# A minibinder at the edge of a DUF6385 sheet

The surface we are looking at is an exposed strand edge, where hydrophobic side chains lie close to acidic ones. It belongs to our target, a DUF6385 domain-containing protein from Bacillales.

Here is the target: MLGATITTGTLSSVTAISQKSFLEQETLGITTADALTPLSPVTTSILGLYSFFVYNSGTNPVNTQVEVSADGTHYFVDTISIDPLAAGSVDVLVPARFLKYTRLSYSSTTPGSPSTIDVIVNAQGT

And here is the starting minibinder, 75 residues long: DKNYITLYFFKGGKVYRFELNRKSAKEEARKELKKIPGLSDKKIEKILEIVEKYVKANELIIKMKADGRLVAIVN

This is the structural model for those sequences.
């Protein structure tokens, strides 16, 4: 696995260290829906530090939350962004706890008014 | 405690801790949050919606970031 530098808004920054494992996973150009919609989960049992960078490149606000699961089927809410992510803004969500599976879920804040988001998951081995 | 939820609120480097009776958590939280300087009624109502929705959690942690945005962590 090739390493990448991880920078977060809510955690101490981590300078890339050549012997540590990094994960970067991108899901770009997501069109939001009114219904809460999960992204594919990330297996978080391997690495210790995870962040979800979310960029709202569209024109409408978006709700985001982080969910965790031990079995990949039953998800529990971990972290919620209470204020919607405004058009043109970025946010970083960091799970407070780590189970085997972690995912970001999103929804359009305003019914019938979708937006476009980019989600980047960064993780570093501990 | 099955009868109480713990609410933590972080703002400006301070932490506020409230033990809320689950049956009246929303109104108890409103009363306490109104005492916090610099916390608008609009922000309070957003926090109360989260308290009501997640009243069965053991702990609820609300953080106000420097830009004024609120994040909830459900435990």

All the structures and binding effects here are computed predictions, not experimental measurements.

The binder's fourth strand pairs with the backbone of target Asp78, Ile80 and Ile82. Its second helix covers target Val77, Ile80 and Ile82, while basic side chains reach target Asp83 and Asp91. Each candidate carries substitutions in the best binder so far, which we call the template.

## The acidic patch

Assuming the binder acquires Arg69→Lys/Ala72→Val, both in strand 4, the complex is predicted to be less stable. In the template, Arg69 bonds to the backbone of target Asp83 and forms a salt bridge with target Asp91, while Ala72 rests on target Ile82. The candidate cannot be placed reliably, and we cannot separate the substitutions' effects.

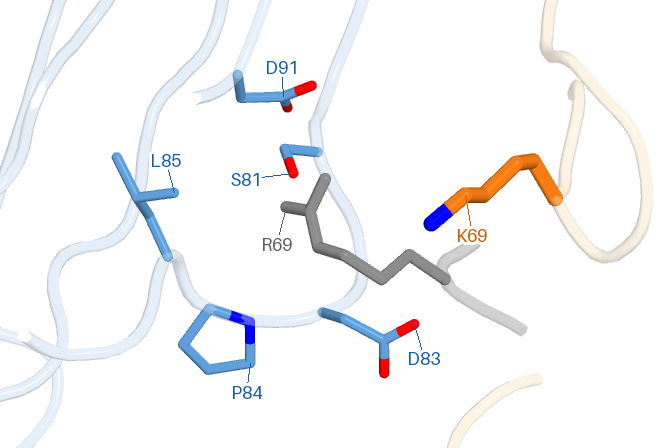
Arg69→Lys overlaid on the template's pose, with the old side chain gray, the new one orange, and target residues including Asp83 and Asp91 blue. Only one of the repeated predictions is pictured each time, with dashes for its possible hydrogen bonds; the text counts only contacts that most of the models share.

The variant with Arg69→Lys alone is predicted to engage the target less strongly than the template. Its position is again uncertain. The charge is unchanged, so arginine's reach and hydrogen bonding may matter in this setting.

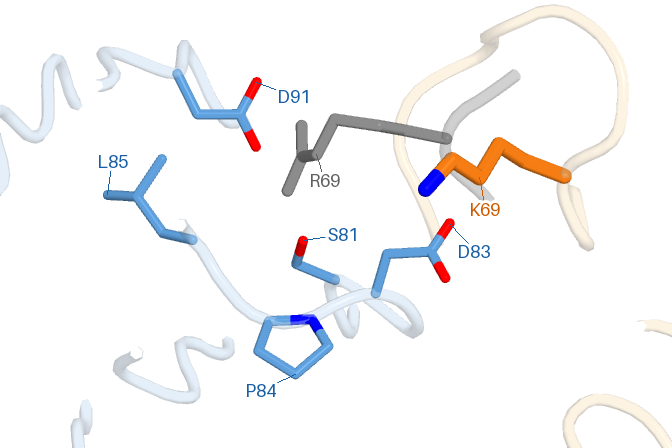
Arg69→Lys overlaid on the template's pose, near target Ser81, Asp83 and Asp91.

With Gly68→Tyr, modelled binding is diminished. This strand 4 glycine only grazes target Asp83, and no dependable arrangement emerges with tyrosine. Perhaps the ring lacks room, or the backbone needs glycine's flexibility.

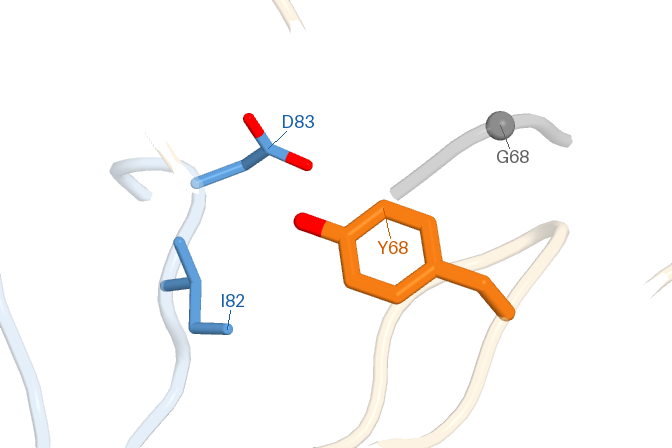
Gly68→Tyr overlaid on the template's pose, beside target Ile82 and Asp83.

Now consider Lys43→Arg/Lys65→Arg: predicted binding improves. Position 43, in helix 2, keeps its salt bridge to target Asp83. Position 65, in strand 3, keeps its bridge to target Asp91 and adds a hydrogen bond to the backbone of target Val92. Binder Arg69 also gains one to the backbone of target Pro84. These bonds may explain the gain, though neither substitution is isolated here. Both enter the template.

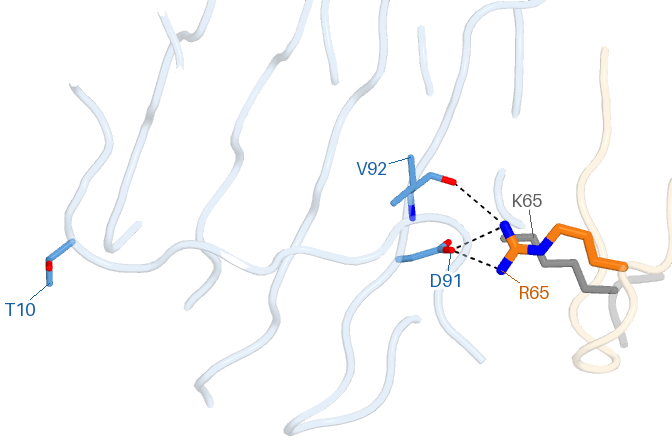
Lys65→Arg with target Thr10, Asp91 and Val92.

For Arg69→Lys on this new template, binding is expected to rise. Arginine's contacts with target Ser81, Asp83 and Pro84 go. Lysine instead bonds to the backbone of target Val90 and lies against target Asp91, preserving that salt bridge. Meanwhile, binder Ile50 shifts from target Ile82 to Ile80, and binder Asp67 approaches the like charge of target Asp91. We carry Lys69 forward, noting that the same substitution has opposite outcomes in different surroundings.

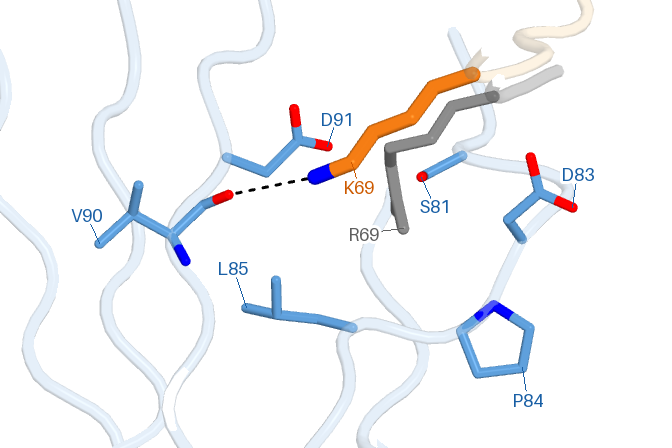
Arg69→Lys among target Ser81, Asp83, Pro84, Val90 and Asp91.

## The pairing strand and its sheet

Leu70→Phe is predicted to make the binder bind far worse. Leucine sits against target Ile82, and its backbone bonds to target Ile82 and Asp83. Phenylalanine yields no trustworthy complex, possibly because its rigid ring crowds the paired strands.

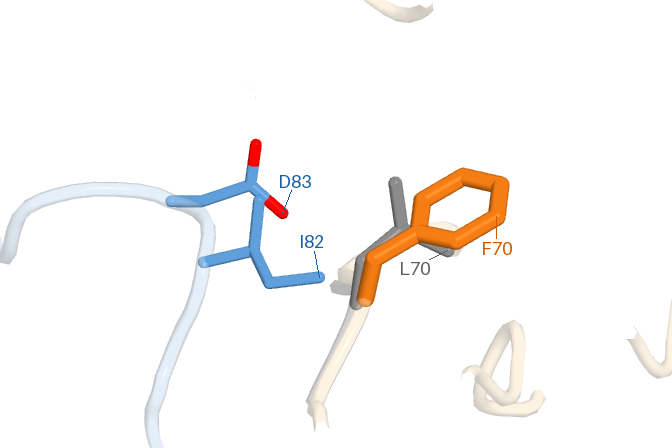
Leu70→Phe beside target Ile82 and Asp83.

If the binder takes on Lys69→Glu, we expect a far less stable complex. An acid replaces the lysine that bonds to target Val90 and Asp91, and the binder has no clear placement. Repulsion from target Asp91 is a likely reason.

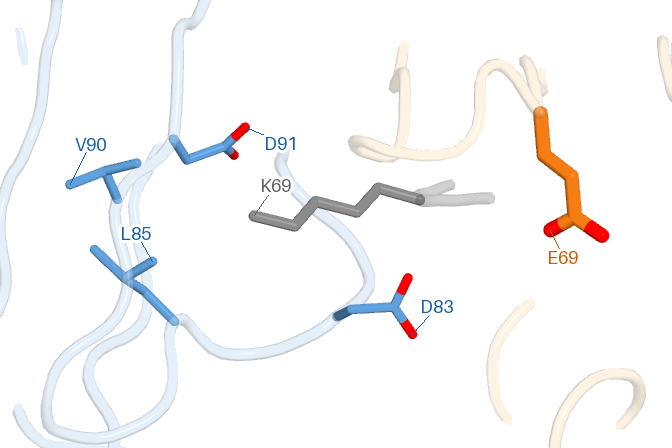
Lys69→Glu overlaid on the template's pose, near target Asp83, Val90 and Asp91.

The Lys69→Leu/Val71→Ala variant engages the target far less strongly than the template in the prediction. Leucine cannot form the salt bridge to target Asp91, and alanine shortens a side chain that touches target Thr79. Either loss could matter, and there is no reliable structure to consult.

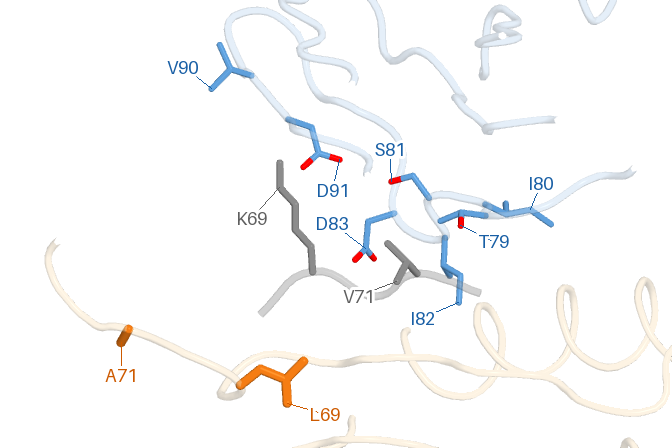
Lys69→Leu/Val71→Ala overlaid on the template's pose, with target residues including Thr79, Val90 and Asp91.

With Val74→Ile, near the end of strand 4, predicted binding is enhanced. The backbone keeps its hydrogen bonds to target Asp78 and Arg97, and the longer side chain now reaches target Val77 and Ile80. It seems to bury more hydrophobic surface without disturbing the pairing. Ile74 joins the template.

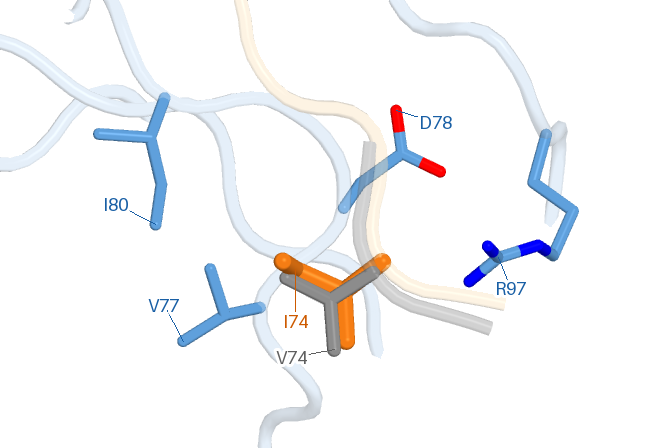
Val74→Ile with target Val77, Asp78, Ile80 and Arg97.

We turn to Phe9→Leu, in strand 1: computed binding improves. Neither side chain makes lasting contact with the target. Binder Val71 picks up packing against target Thr79, as seen in an earlier template, so the effect may travel through the binder's fold, but the contacts do not establish that. We keep Leu9.

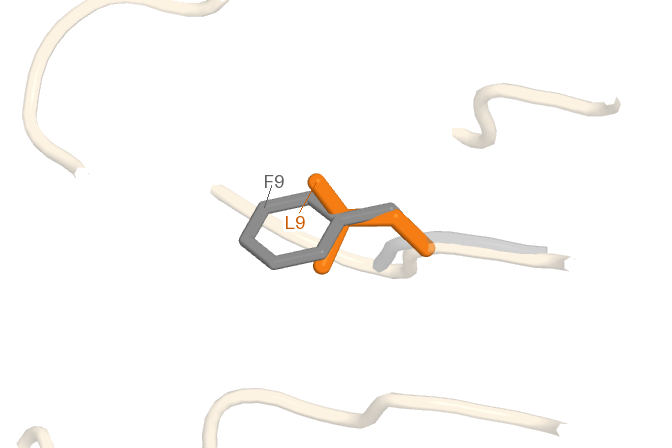
Phe9→Leu, with no target residue near enough to draw.

## The helix over the hydrophobic patch

For Lys46→Gly/Ala72→Gly, the model expects binding to fall sharply. Lys46, in helix 2, and Ala72, in strand 4, both lean on target Ile82, and with glycines the binder finds no convincing position. Lost packing and a looser backbone are plausible causes at either site.

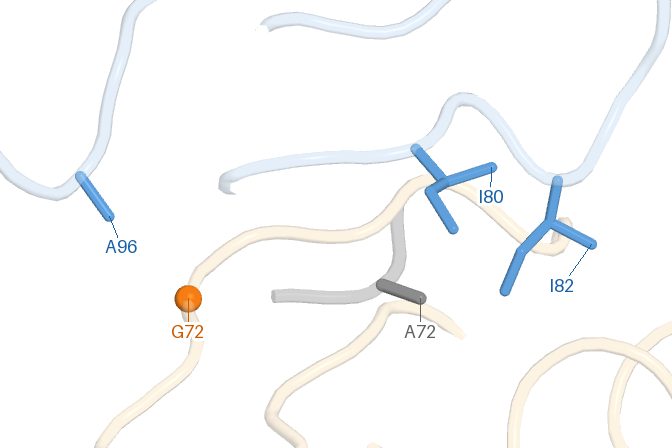
Ala72→Gly overlaid on the template's pose, near target Ile80, Ile82 and Ala96.

Tyr54→Phe, in helix 2, makes for a far worse predicted binder. Either ring covers target Val77 and Ile80. Elsewhere, binder Ile50 gains contact with target Ile82, and binder Val71 loses target Thr79. The hydroxyl appears to matter, but these small shifts do not explain so large a drop.

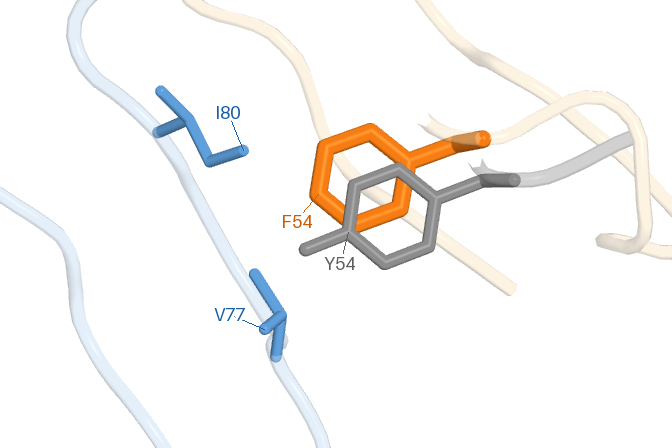
Tyr54→Phe against target Val77 and Ile80.

Give the binder Ile47→Val, and the modelled complex becomes less stable. Both side chains reach from helix 2 to target Ile82, so no contact disappears. Valine is a carbon smaller and may fill the space less snugly.

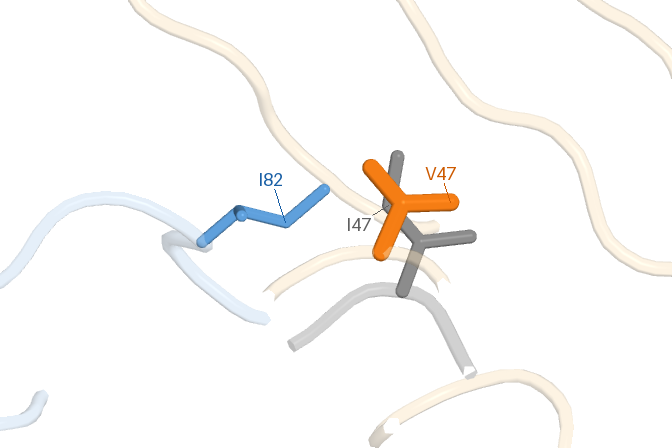
Ile47→Val beside target Ile82.

## Where the hydrophobic and acidic patches meet

The Ile50→Gln/Arg65→Trp variant is expected to hold the target far more weakly than the template does. Glutamine puts a polar group where Ile50 meets target Ile80, and tryptophan removes the charged group that bonds to target Asp91 and Val92. No credible complex emerges, and either substitution could be responsible.

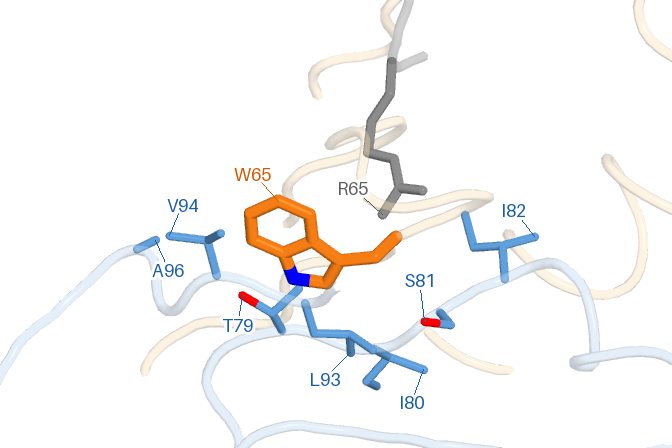
Arg65→Trp overlaid on the template's pose, with target residues including Ile80, Ile82, Leu93 and Val94.

With the reversion Arg43→Lys, predicted binding is greatly diminished. The salt bridge to target Asp83 survives, but binder Lys46 and Lys69 now converge on that aspartate too. Lys69 loses its bridge to target Asp91, and binder Arg65 its bond to target Val92. Binder Asp67 moves away from target Asp91 and binder Ile50 gains target Ile82, evidently without compensating. Arg43 may therefore organize the charged network, which would also explain why Lys69 fares poorly in the starting design.

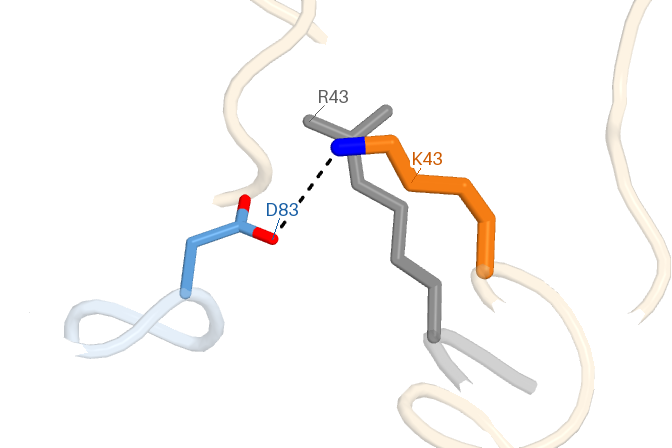
Arg43→Lys beside target Asp83.

Ala72→Asp, by prediction, makes the binder bind far worse. Alanine pairs with the backbone of target Ile80 and nestles against target Ile82, whereas aspartate leaves the binder's placement unresolved. Burying a charge beside those isoleucines is probably costly.

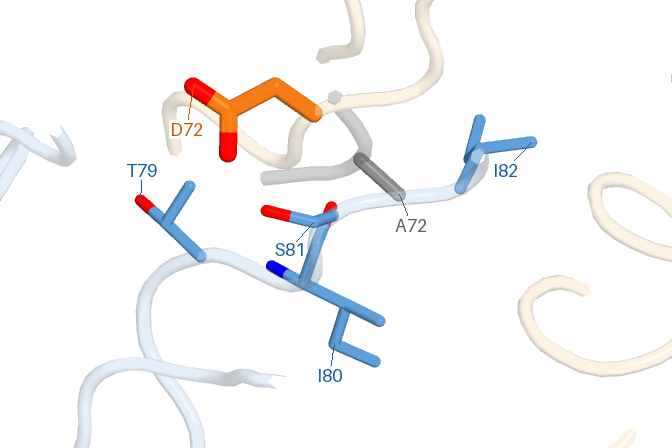
Ala72→Asp overlaid on the template's pose, along target Thr79, Ile80, Ser81 and Ile82.

Now take Lys56→Gly/Arg65→Lys: binding is expected to rise. Position 56, in a loop, has no persistent target contact before or after. Lys65 preserves arginine's bonds to target Asp91 and Val92, and binder Arg43 gains packing against target Ile82. That packing may help, but we cannot credit either substitution alone. Both are kept.

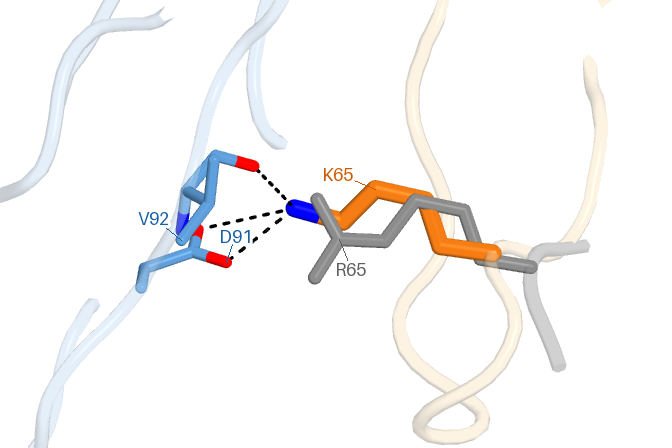
Arg65→Lys with target Asp91 and Val92.

## The whole interface

That brings us to the best design overall: DKNYITLYLFKGGKVYRFELNRKSAKEEARKELKKIPGLSDKRIEKILEIVEKYVGANELIIKMKADGKLVAIIN

It carries Phe9→Leu/Lys43→Arg/Lys56→Gly/Arg69→Lys/Val74→Ile, with position 65 back at its original lysine. It is predicted to bind far better than the starting design, and its interface is modelled with confidence.

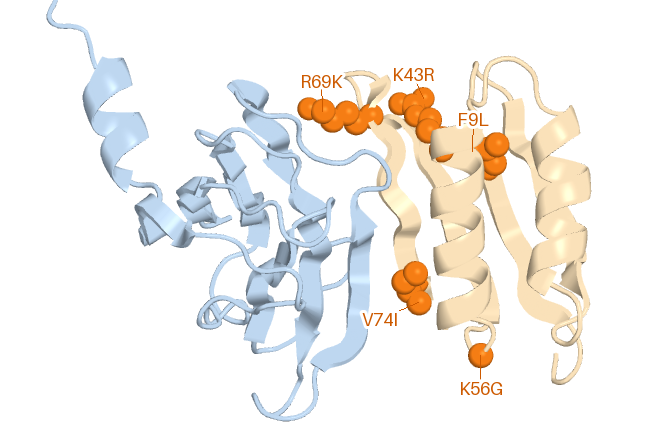
The final complex, with the target pale blue, the binder pale orange, and side chains that differ from the start as orange spheres.

So what does this target want? The predictions favor a strand that pairs with its edge through binder positions 70, 72 and 74, with closely fitted side chains: leucine at 70, alanine at 72 and isoleucine at 74. Alongside it, binder Lys46, Ile47, Ile50 and Tyr54 cover the patch formed by target Val77, Ile80 and Ile82. Isoleucine is preferred to valine at 47, and tyrosine to phenylalanine at 54.

The predictions also favor positive charges facing the target's acids: binder Arg43 at target Asp83, and lysine or arginine at binder positions 65 and 69 near target Asp91. Lysine comes out ahead at 69 only with Arg43 present. They argue against acids at binder positions 69 and 72, aromatic rings at 68 and 70, and combinations that strip away packing side chains or the charges facing target Asp91.